# Fitting a helical minibinder to a pyrophosphatase surface

A valine sits at the centre of this site on Caulobacter phosphoribosyl-ATP pyrophosphatase, with charged side chains to one side and a hydrophobic patch to the other. The starting binder was a two-helix protein of 64 residues.

Target sequence: MSKLFEVLERLAATIETRKGGDPTSSYTAKLLNDPALAAKKLGEEAVETVIAAVAQGPDALASESADLLYHWLVLVAASDVSLDAVADKLAAREGTSGLAEKAARPS

Starting binder: SKAEDLKIIKEAFNEEFDYLEEDIKSEPEDGGEKEKALKLLKELRESINKKFDKALEKLEKEEQ

Here is the predicted structure of the unmutated complex.
């Protein structure tokens, strides 16, 4: 498992522990209490990522990618969408769940 | 060029916002949720256009 996925797993767990917290206590708690704001911030970071890729460079792209992934995790948590639910959608695009995924892989 | 590429991408985002706004406007009134969504999209659209414009301005200075 890549370093990124390990970090994302820990970050998702930390975000989950902040659900129901005081929204004035941290930026994450503020976003978790306001899914519309979290959605707006994700859209803004998506544009920052596009700009970094096209006009800036690898270090900027890595930085904006980290911000993008963080805001996405906060949005799904604020909206009570589990990471497993997202994974099920992705797996369905590759085929059916489990063992059939290899047999249904598009060529 | 980077500037030409960014202008094309900016235009594509604005066309998508036109689409999204039209979709929401076509929905039945729903106790103010439709207007909240339109306001959110307007604020996001303004924010991303400022980011595109700032990046384009910087590119023009660097490409002189």
């Amino acid at each position: 498992m890549s370093k990124l996925f390990e970090v994302l797993e820990r970050l998702a767990a930390t975000i989950e522990t902040r659900k129901g917290g005081d929204p004035t206590s941290s930026y994450t708690a503020k976003l978790l209490n306001d899914p519309a704001l979290a959605a707006k911030k994700l859209g803004e970071e998506a544009v920052e990522t596009v700009i970094a890729a096209v006009a800036q460079g690898p270090d900027a792209l890595a930085s904006e990618s980290a911000d993008l992934l963080y805001h996405w995790l906060v949005l799904v948590a604020a909206s009570d969408v589990s990471l497993d639910a997202v994974a099920d959608k992705l797996a369905a695009r590759e085929g059916t769940s489990g063992l059939a995924e290899k047999a249904a892989r598009p060529s | 060029s980077k500037a030409e590429d960014l202008k094309i991408i900016k235009e594509a985002f604005n066309e998508e916002f036109d689409y999204l706004e039209e979709d929401i406007k076509s929905e039945p009134e729903d106790g103010g949720e439709k207007e909240k969504a339109l306001k959110l999209l307007k604020e996001l659209r303004e924010s991303i256009n400022k980011k595109f414009d700032k990046a384009l301005e910087k590119l023009e200075k660097e490409e002189q």

That valine, target V47, lay against binder F13, I48, K51 and F52. The binder also covered the target's hydrophobic V50, I51 and V54 and supplied polar partners for its K40, E44 and E48. All structures and binding outcomes here were predicted by computer, not measured. Each mutant was built from the best design so far, the template, and compared with it.

## The rims and the central valine

The first mutant combined E22->A in helix 1 with K36->R in helix 2, replacing residues with no steady target contact. Computed binding was essentially unchanged. R36 only grazed target A36, while binder L40 lost its packing against target K40. Neither mutation was kept.

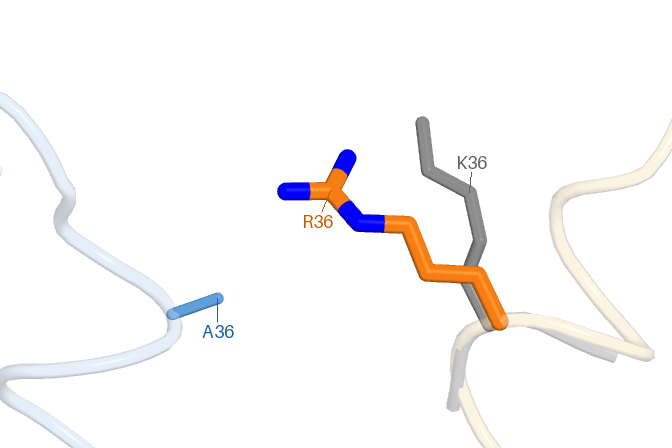
K36->R near target A36, with the old side chain gray, the new one orange and the target blue. In every panel, a dashed line is a polar contact in that particular model; the text counts only contacts that most of the models share.

Next, K36->R was paired with D5->L, where the aspartate had brushed target V54. Predicted affinity stayed about level, and the template stood. L5 packed against V54, but binder L6, L44 and K51 lost some packing, which may have offset the gain.

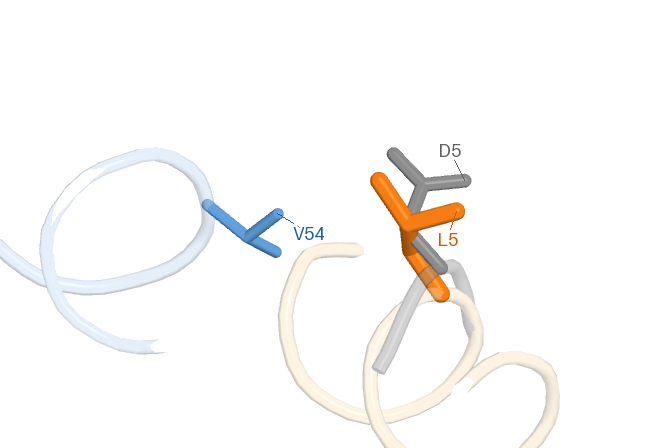
D5->L beside target V54.

L6->R, E43->D, I48->W and A55->Y all fell within the interface. L6 had touched target I51 and V54, E43 had formed a salt bridge with K40, I48 had met V47, and binder A55 had met I51. The calculation disfavored this mutant and found no reliable pose. A charge on the hydrophobic patch, a shorter acid or crowding by large rings could each be responsible.

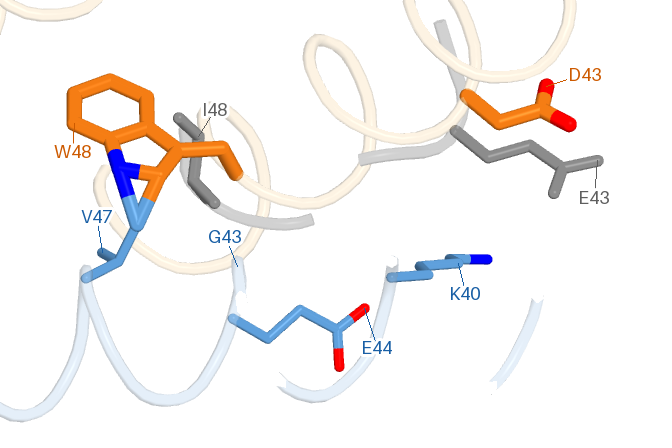
I48->W and E43->D with target K40, G43, E44 and V47.

I48->A shrank the side chain facing target V47, alongside Y19->E, K36->R and K50->R at positions without steady contacts. Computed binding went up slightly, and this mutant became the template. A48 still packed against V47, and R36 formed a salt bridge with target D34. A methyl group apparently sufficed at position 48, though no single mutation can be credited.

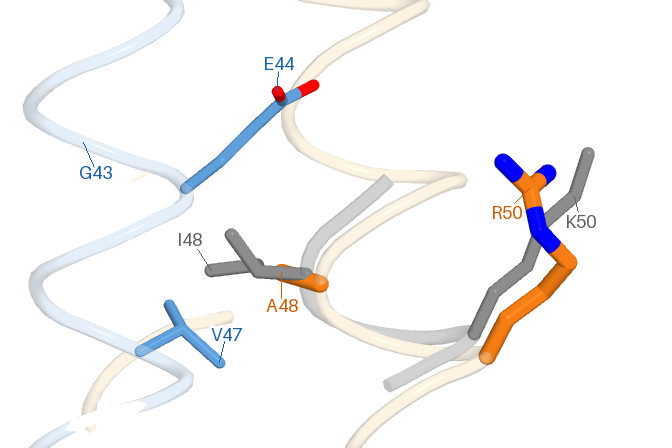
I48->A and K50->R with target G43, E44 and V47.

L40->F and A48->V enlarged the residues resting on target A36 and V47, while L20->M and E46->K altered noncontacting positions. Predicted affinity was lower, with no dependable placement of the binder. Since position 48 had accommodated isoleucine at the start, the ring at 40 seems a likelier source of crowding than the valine.

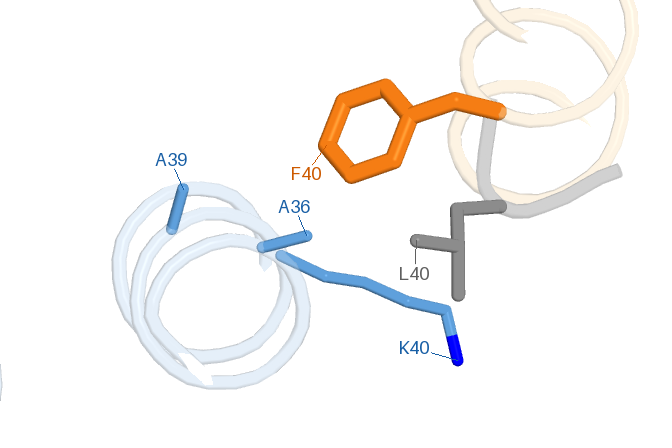
L40->F with target A36, A39 and K40.

R36->E reversed the charge of the binder's partner for target D34, and E33->K reversed another that had no steady partner. Computed binding barely moved, so the template was retained. E36 merely brushed target A36, and binder L40 stopped packing there. The D34 salt bridge thus looked dispensable, at least in this combination.

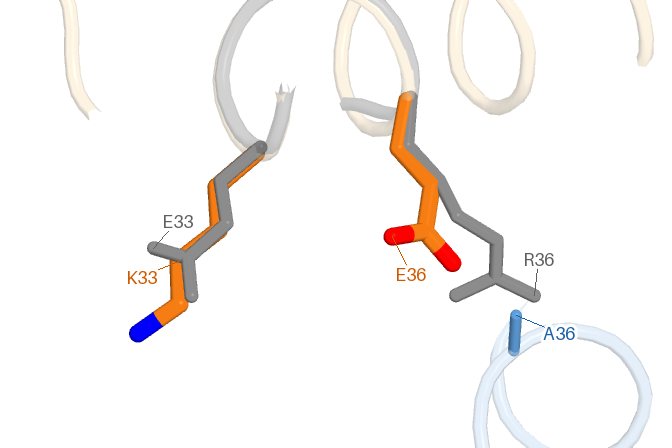
R36->E and E33->K near target A36, with the old binder overlaid on the new pose.

## Helix 1 and the hydrophobic patch

I9->V trimmed a residue lying against target V50 and V54. It came with R36->E, at the bridge to D34, and R50->E, at a noncontacting position. Computed binding went down. V9 reached only V54, the bridge disappeared, and binder L40 and L59 lost their packing. Because R36->E had been tolerated before, the shorter side chain or the further negative charge is more suspect.

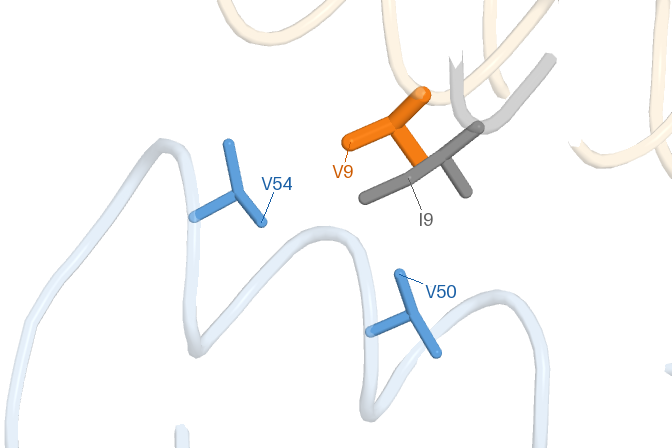
I9->V with target V50 and V54.

Another mutant carried D5->L, L6->I and E43->Y. In the template, D5 and L6 only skimmed the patch around target V54, whereas E43 paired with target K40. Predicted affinity fell, and the pose was uncertain. Tyrosine cannot replace that salt bridge, which offers one possible explanation.

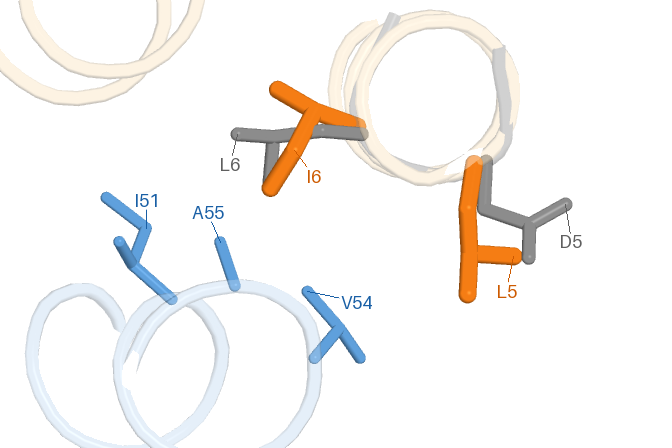
L6->I and D5->L with target I51, V54 and A55.

D5->L, beside target V54, was then joined by F13->I and R36->L. F13 had covered target V47 and V50, and R36 had paired with D34. This combination was disfavored by the calculation. L5 settled against V54, but neither I13 nor L36 held a contact, suggesting that isoleucine lacked the aromatic ring's reach.

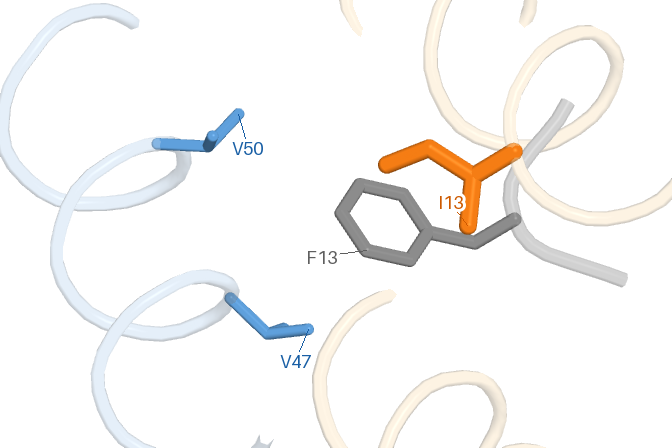
F13->I with target V47 and V50.

E16->M and L20->M changed helix 1 residues that had no lasting contact with the target. Predicted affinity was slightly higher, and both were carried forward. Neither methionine engaged the target, so the contacts do not explain the gain.

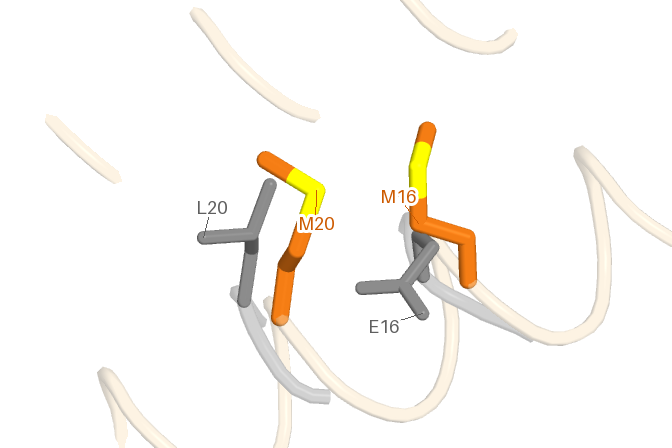
E16->M and L20->M, with no target residue close enough to draw.

## The interface core and its surroundings

F13->I, L40->M and K51->W came together. F13 had lain on target V47 and V50, L40 on A36, and K51 had both packed against V47 and formed a salt bridge with E48. Computed binding dropped, leaving no trustworthy pose. Tryptophan cannot reproduce lysine's flexible chain and charged tip, although the loss of F13 may also have mattered.

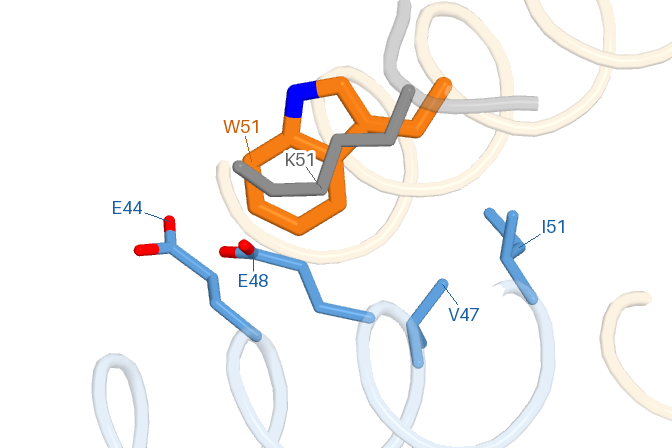
K51->W with target E44, V47, E48 and I51.

D5->L, at the light contact with target V54, was combined with I8->R, E15->R and D30->N at noncontacting positions. Predicted affinity came out lower. L5 packed against V54 and binder A55 against I51, but I9 lost V54, L40 lost A36, and the bridge to D34 broke. The shift toward positive charge may have changed how the binder sat.

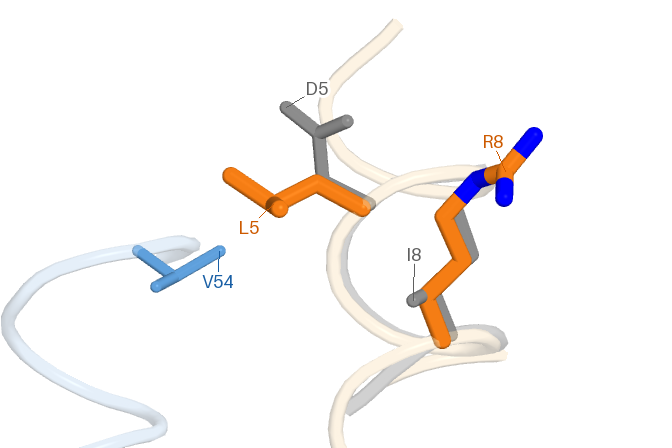
D5->L and I8->R near target V54.

L6->M altered a residue grazing target I51, V54 and A55, while E15->R, E19->R and I24->L changed residues without steady contacts. The calculation strongly disfavored the mutant and could not place it reliably. Replacing two acids with arginines may have upset the binder's charge balance.

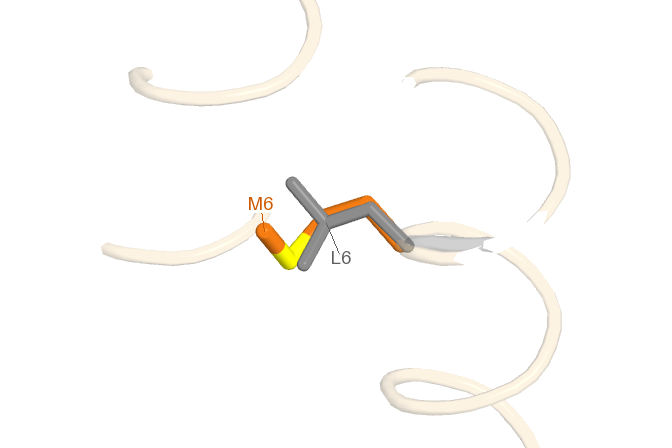
L6->M, with the old binder overlaid on the new pose and no target residue close enough to draw.

L6->I, at the edge of the patch, accompanied L44->N, K51->H and F52->L. L44 had covered target G43 and E44, K51 had engaged V47 and E48, and F52 had spanned V47 and I51. Computed binding went down sharply, and no credible pose emerged. Weakening the central packing and a salt bridge together was probably too much.

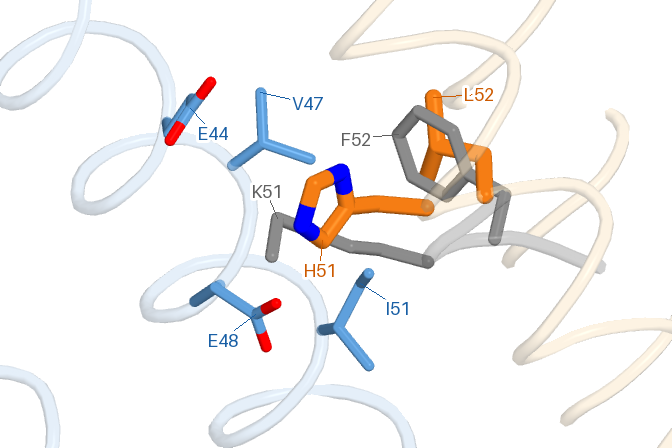
K51->H and F52->L with target E44, V47, E48 and I51.

## The flanks of the interface

S26->A in helix 1 and L56->I in helix 2 replaced residues that made no steady target contact. Predicted affinity was far lower, and the pose became unreliable. Contacts offer no explanation, though an effect on the binder's own fold is possible.

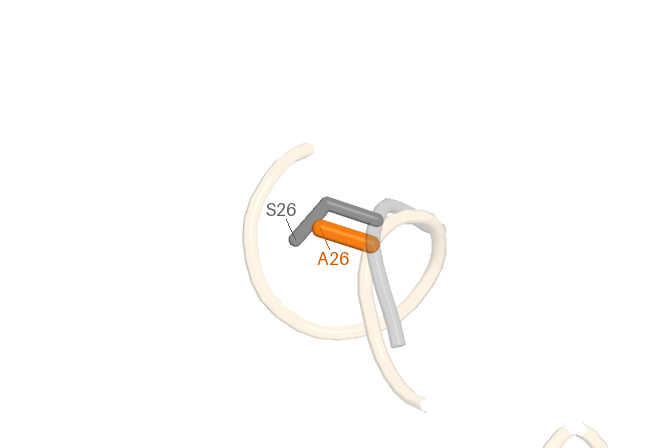
S26->A, with the old binder overlaid on the new pose and no target residue close enough to draw.

D5->L again replaced the aspartate brushing target V54, now with A37->D and E57->A at noncontacting positions in helix 2. The calculation favored this mutant, which became the template. L5 packed against V54 as I9 left it, and binder E43 added packing to its salt bridge with K40. Leucine suits a valine neighbour, but earlier mutants carrying it had brought no gain, so its companions probably mattered.

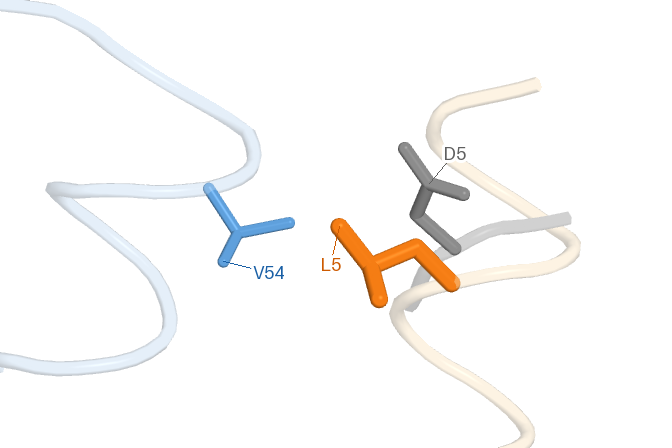
D5->L beside target V54.

L5->I, L40->W, A55->L and L59->F were made together. Binder L5, L40 and L59 had rested on target V54, A36 and A55 respectively, and binder A55 had grazed I51. Computed binding fell steeply, with no reliable pose. The bulkier side chains may have propped the helices away from the target.

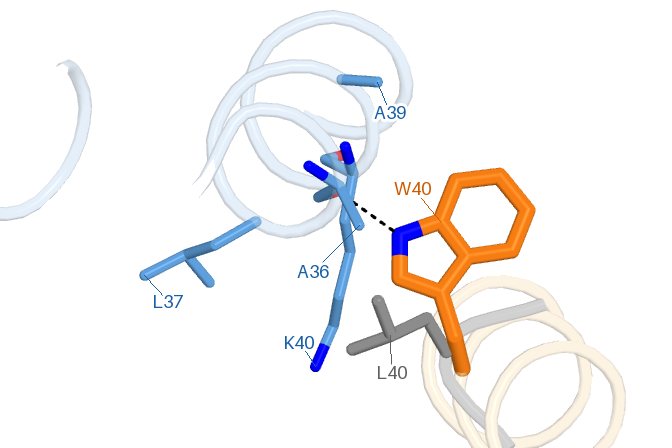
L40->W with target A36, L37, A39 and K40.

## The whole interface

The best design carried D5->L, E16->M, Y19->E, L20->M, K36->R, A37->D, I48->A, K50->R and E57->A. Its predicted affinity was far higher than that of the starting binder, and its interface was modelled with moderate confidence.

Final binder: SKAELLKIIKEAFNEMFDEMEEDIKSEPEDGGEKERDLKLLKELRESANRKFDKALAKLEKEEQ

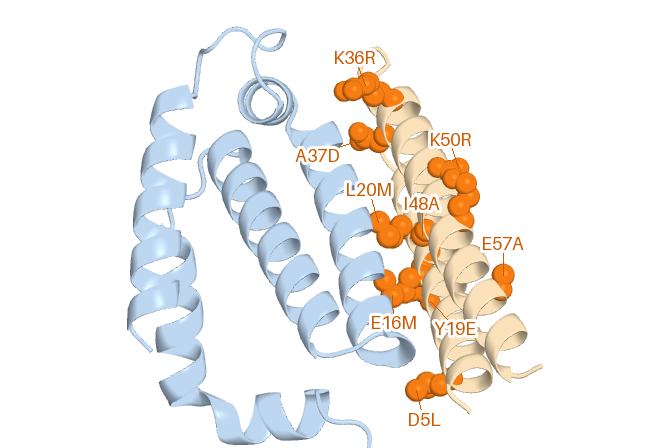
The final complex, with the target pale blue, the binder pale orange and the mutated side chains as orange spheres.

The predictions favored a hydrophobic centre around target V47, with aromatic rings at binder positions 13 and 52 and as little as alanine at 48. Aliphatic side chains extended it: binder I9 on target V50, L44 over G43 and E44, and L5, L40 and L59 at the rims. The target's charges were met by binder E43 opposite K40, S47 hydrogen-bonded to E44, and K51 opposite E48, while the bridge from R36 to D34 appeared optional.

The calculations disfavored mutants that enlarged binder positions 40, 48 or 55, shortened 9 or 13, replaced E43 or K51, or added arginines to helix 1. These mutations always came in combinations, so each warning is an inference. Positions away from the target also deserve care, since changes there alone moved computed binding in both directions.